Fitting a nanobody to the helices of a hemerythrin-like protein

A helical surface that mixes acidic, neutral polar and hydrophobic side chains poses a problem for a binder, which has to cover the nonpolar patches without stranding the polar groups between them. That was the task for a nanobody against a hemerythrin-like domain-containing protein from a Gammaproteobacteria bacterium. All structures and binding effects described here were computed, not measured.

Target sequence: MPSLPFWTPRLSVGNALLDAQHITLLELSREMLRILADRPRNNEAIYVLLRDIAECYESHGELEEQVLALDGSAALYEHRRRAELIRTELREQLASAKENTTDRTALAAAVGAWIDHHIGELRSPLAGS

Starting nanobody: QVQLVESGGGLVQAGGSLRLSCAASGFTGRIWQEAWYRQAPGKEREWVAAIILNGRVKKYADSVKGRFTISRDNAKNTVYLQMNSLKPEDTAVYYCYVFSRRNYWGQGTQVTVSA

Numbering ran sequentially along each chain, without an antibody scheme. Each round made substitutions in the running best, initially the starting nanobody.

Round 1 made N103→D in CDR3, where the asparagine hydrogen-bonded to target Q21. Predicted binding was essentially unchanged, and N103 stayed. The aspartate kept that bond and also touched target L17, suggesting that either side chain could partner the glutamine.

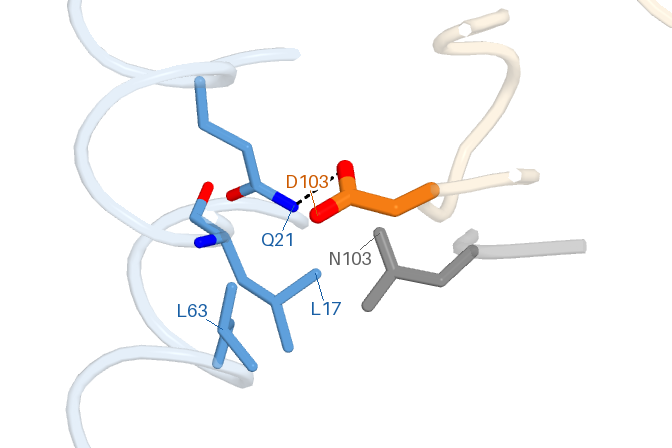
N103→D beside target L17, Q21 and L63, with the old side chain gray, the new one orange and target residues blue. Here and below, any dashes link polar atoms that lie close in one sampled model; the discussion ignores those that don't recur across predictions.

Round 2 tried R101→K at a CDR3 residue with a backbone hydrogen bond to target S59. This left predicted binding about the same, so the arginine remained. Lysine made the same bond, as might be expected of a main-chain contact.

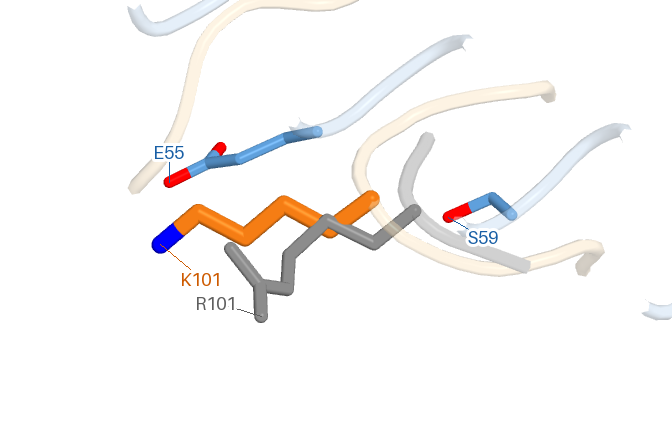
R101→K with target E55 and S59.

In round 3, F99→L replaced a CDR3 ring that lay against target Q21, T24 and C56. Predicted binding was reduced, and the substitution was dropped. The leucine could not be placed reliably, so any need for a broad, flat side chain here was only an inference.

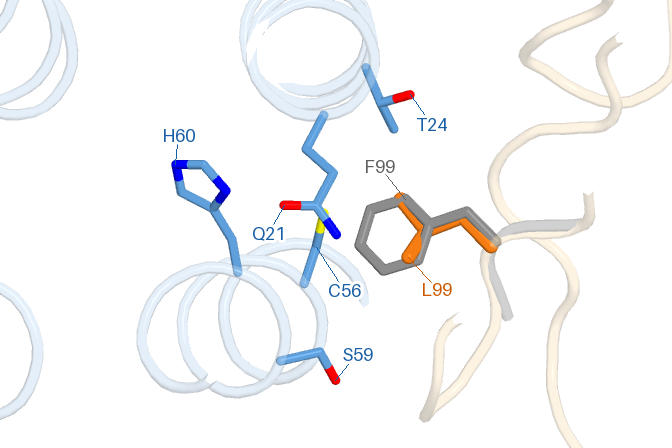
F99→L among target Q21, T24, C56, S59 and H60.

Round 4 introduced R102→N at a CDR3 position with no consistent target contact. With predicted binding effectively unchanged, the running best stood. Asparagine found no lasting partner either, which probably explained the indifference.

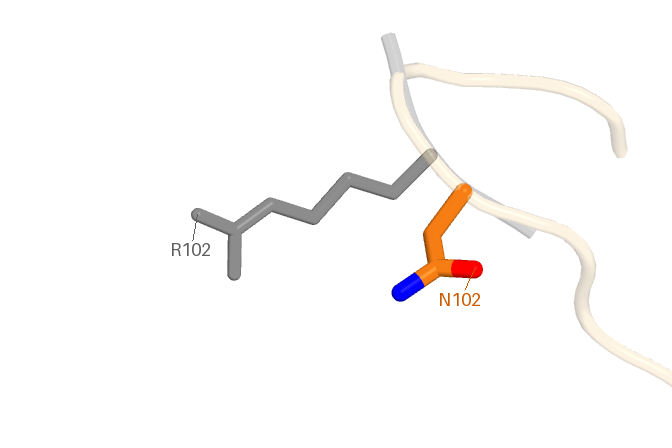
R102→N, with no target residue near enough to draw.

Round 5 combined Q33→E/R102→T. In CDR1, Q33 hydrogen-bonded to target T24 and the backbone of target A20, while binder R102 had no regular partner. Predicted binding was greatly reduced, and both were discarded. Neither new residue had a dependable modelled position. Glutamate cannot donate hydrogen bonds as glutamine does, and burying its charge is costly, making it a plausible cause, although the pairing left this unproven.

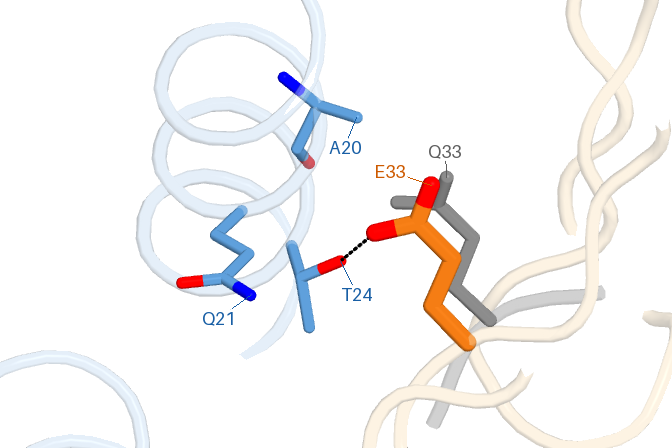
Q33→E near target A20, Q21 and T24.

Round 6 tested F99→Y/N103→H, altering both the ring against target Q21, T24 and C56 and the amide bonded to target Q21. The pair reduced predicted binding and was set aside. Tyrosine gained a hydrogen bond to target S59 but lost contact with T24, while histidine still bonded to target Q21. An added hydrogen bond thus guaranteed nothing, and either substitution could have been responsible.

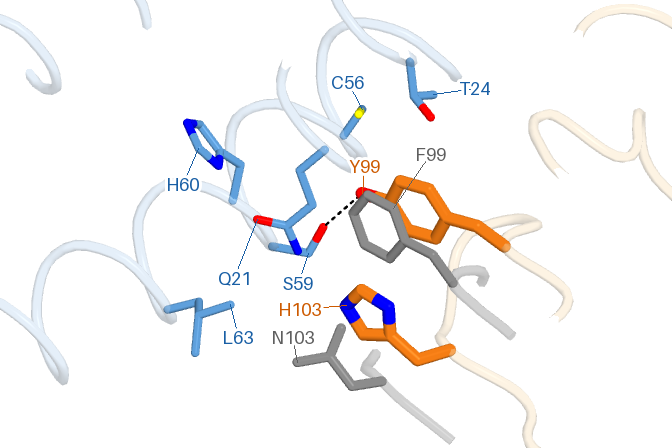
F99→Y/N103→H with target Q21, T24, C56, S59, H60 and L63.

Round 7 made G29→F in CDR1, where glycine had no persistent contact with the target. Predicted binding improved, and this became the running best. The new ring rested against target E55, probably adding buried surface along the nonpolar stem that even an acidic side chain offers.

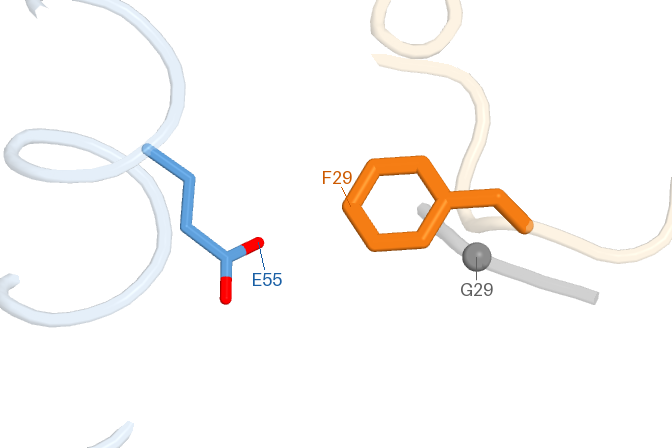
G29→F beside target E55.

In round 8, R56→I changed a CDR2 arginine that formed a salt bridge with target E31 but also sat near the positive target R34. Predicted binding was reduced, so R56 was retained. Isoleucine only grazed E31, and several contacts shifted elsewhere. The salt bridge apparently outweighed any repulsion from R34.

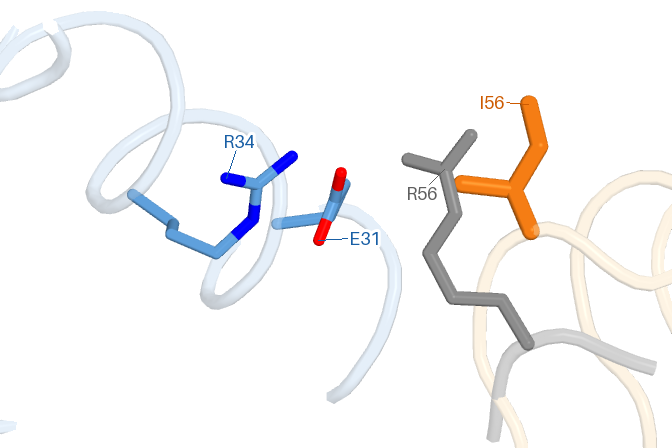
R56→I with target E31 and R34.

Round 9 paired K59→P/R101→V. K59 in CDR2 formed a salt bridge with target E27, and R101 made its backbone bond to target S59. A large reduction in predicted binding followed, and neither was kept. The new residues' placement was uncertain. Proline removed a charge and may have distorted the backbone, but its effect could not be separated from valine's.

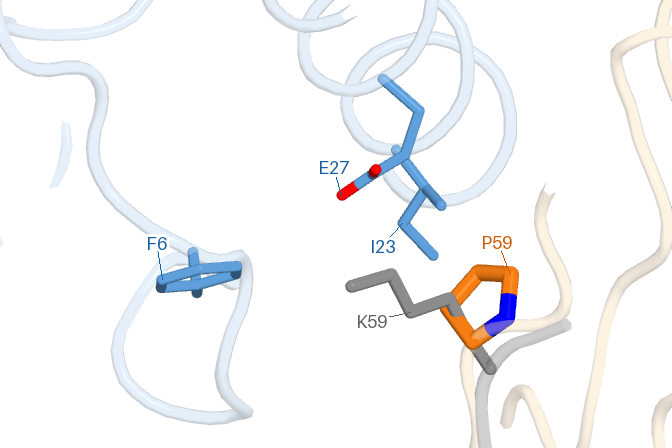
K59→P near target F6, I23 and E27.

Round 10 tried Y97→F on a CDR3 ring touching target A20. Predicted binding was practically unchanged, and tyrosine stayed. Phenylalanine preserved that contact, although binder Y37 lost touch with target A16. The hydroxyl seemed to contribute little in this setting.

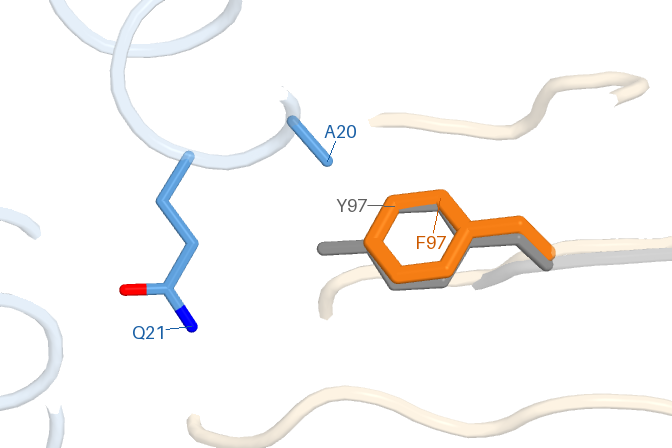
Y97→F beside target A20 and Q21.

Round 11 made F99→S, at a ring that by then contacted target Q21, T24, C56 and S59. This reduced predicted binding and was not carried forward. Serine scarcely reached target T24, and binder N103 lost its bond to target Q21. New contacts from binder R30 and W32 apparently could not make up for the missing ring.

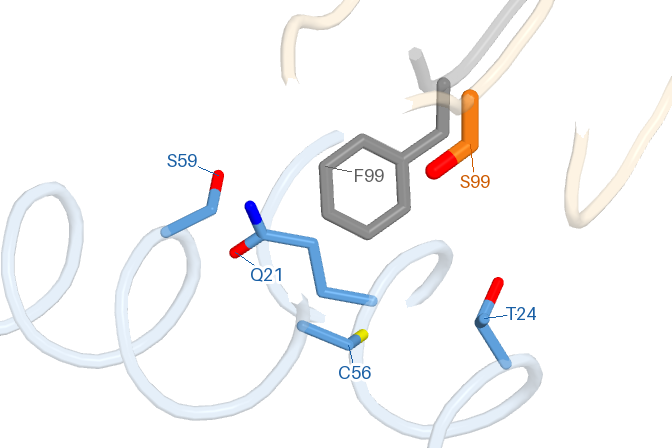
F99→S with target Q21, T24, C56 and S59.

In round 12, F99→W replaced the same ring against target Q21, T24, C56 and S59. Predicted binding was greatly improved, and W99 joined F29 in the running best. Tryptophan kept those contacts, extended to target H60 and hydrogen-bonded to target S59. Nearby packing also adjusted, with binder W32 meeting target S59 and framework W47 meeting target A20. The larger indole probably filled the space between the helices more fully while supplying a hydrogen-bond donor.

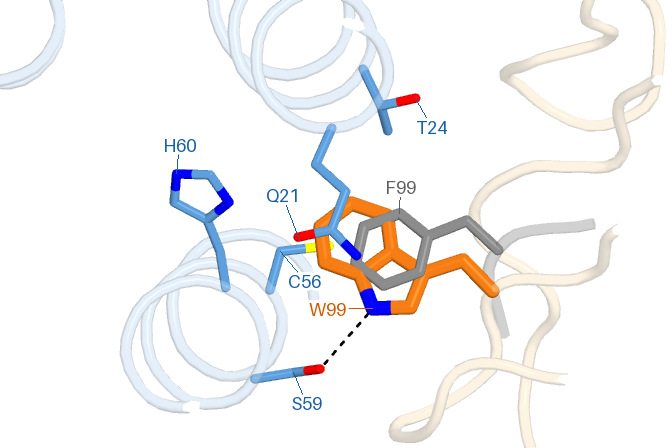
F99→W among target Q21, T24, C56, S59 and H60.

Round 13 tested W32→Q in CDR1, where the indole covered target E55, C56 and S59. Predicted binding was reduced, leaving W32 in place. Glutamine touched only C56 of these, suggesting that the ring's breadth mattered even on this fairly polar patch.

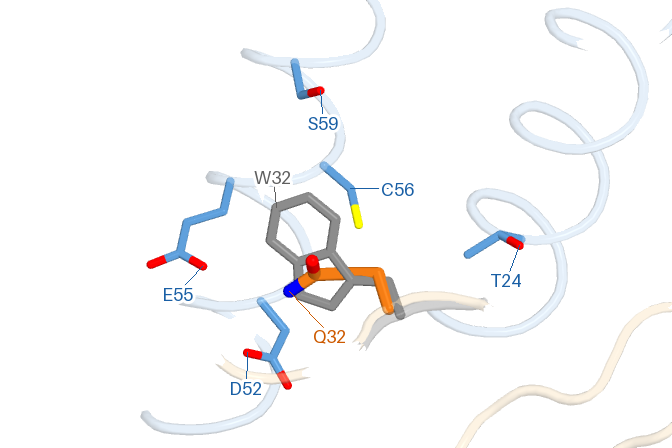
W32→Q with target T24, D52, E55, C56 and S59.

Round 14 introduced W99→N, exchanging the indole that spanned target Q21, T24, C56, S59 and H60. Predicted binding was sharply reduced, and the running best stood. Asparagine made only a hydrogen bond to target T24, while binder W32 traded target S59 for T24, L28 and D52. A small polar group seemed unable to replace broad packing.

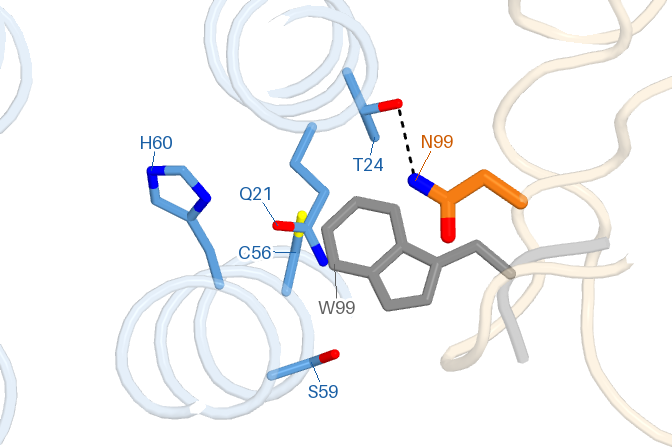
W99→N among target Q21, T24, C56, S59 and H60.

Round 15 combined Q33→M/K59→H. Q33 hydrogen-bonded to target A20 and T24, while K59 lay against target I23 and formed a salt bridge with target E27. The pair improved predicted binding and became the running best. Methionine packed against A20 and T24, and histidine touched I23 and hydrogen-bonded to E27. Framework Y37 also gained a bond to the backbone of target A16. Close packing with less cost in shedding water may have helped, but neither substitution was tested alone.

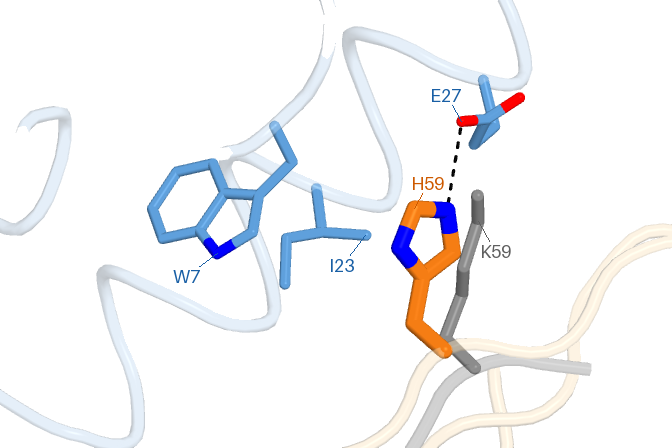
K59→H near target W7, I23 and E27.

The overall best carried G29→F/Q33→M/K59→H/F99→W. Its predicted binding was greatly improved over the start, and its interface was modelled with confidence.

Final nanobody: QVQLVESGGGLVQAGGSLRLSCAASGFTFRIWMEAWYRQAPGKEREWVAAIILNGRVKHYADSVKGRFTISRDNAKNTVYLQMNSLKPEDTAVYYCYVWSRRNYWGQGTQVTVSA

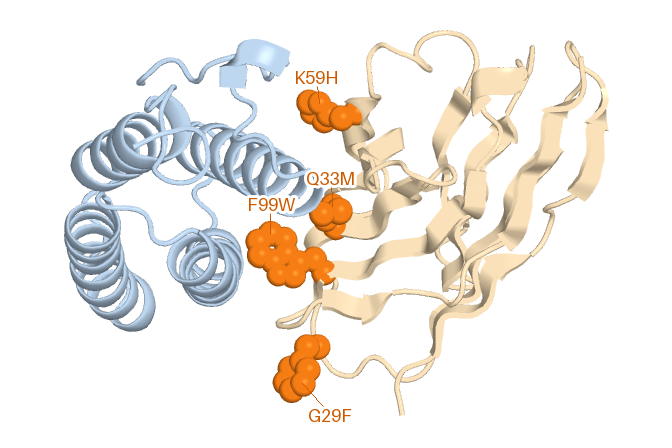
The final complex, with the target pale blue, the binder pale orange and side chains that differ from the start as orange spheres.

The predictions favored broad aromatic side chains on the binder: above all W99, reaching from target Q21 and T24 to C56, S59 and H60, supported by W32 over target E55, C56 and S59 and by F29 against E55. They favored R56 opposite target E31 and, as a pair, M33 on target A20 and T24 with H59 by target I23 and E27. Binder R30 kept a salt bridge to target D52, and CDR2 and framework residues covered target L17, I23 and L28, though most of those binder residues went untested. Binder positions 97, 101, 102 and 103 tolerated the single substitutions tried, without gain. The predictions disfavored smaller, nonaromatic residues at 32 and 99, isoleucine in place of the charge at 56, and the pairs that included glutamate at 33, proline at 59 or tyrosine at 99.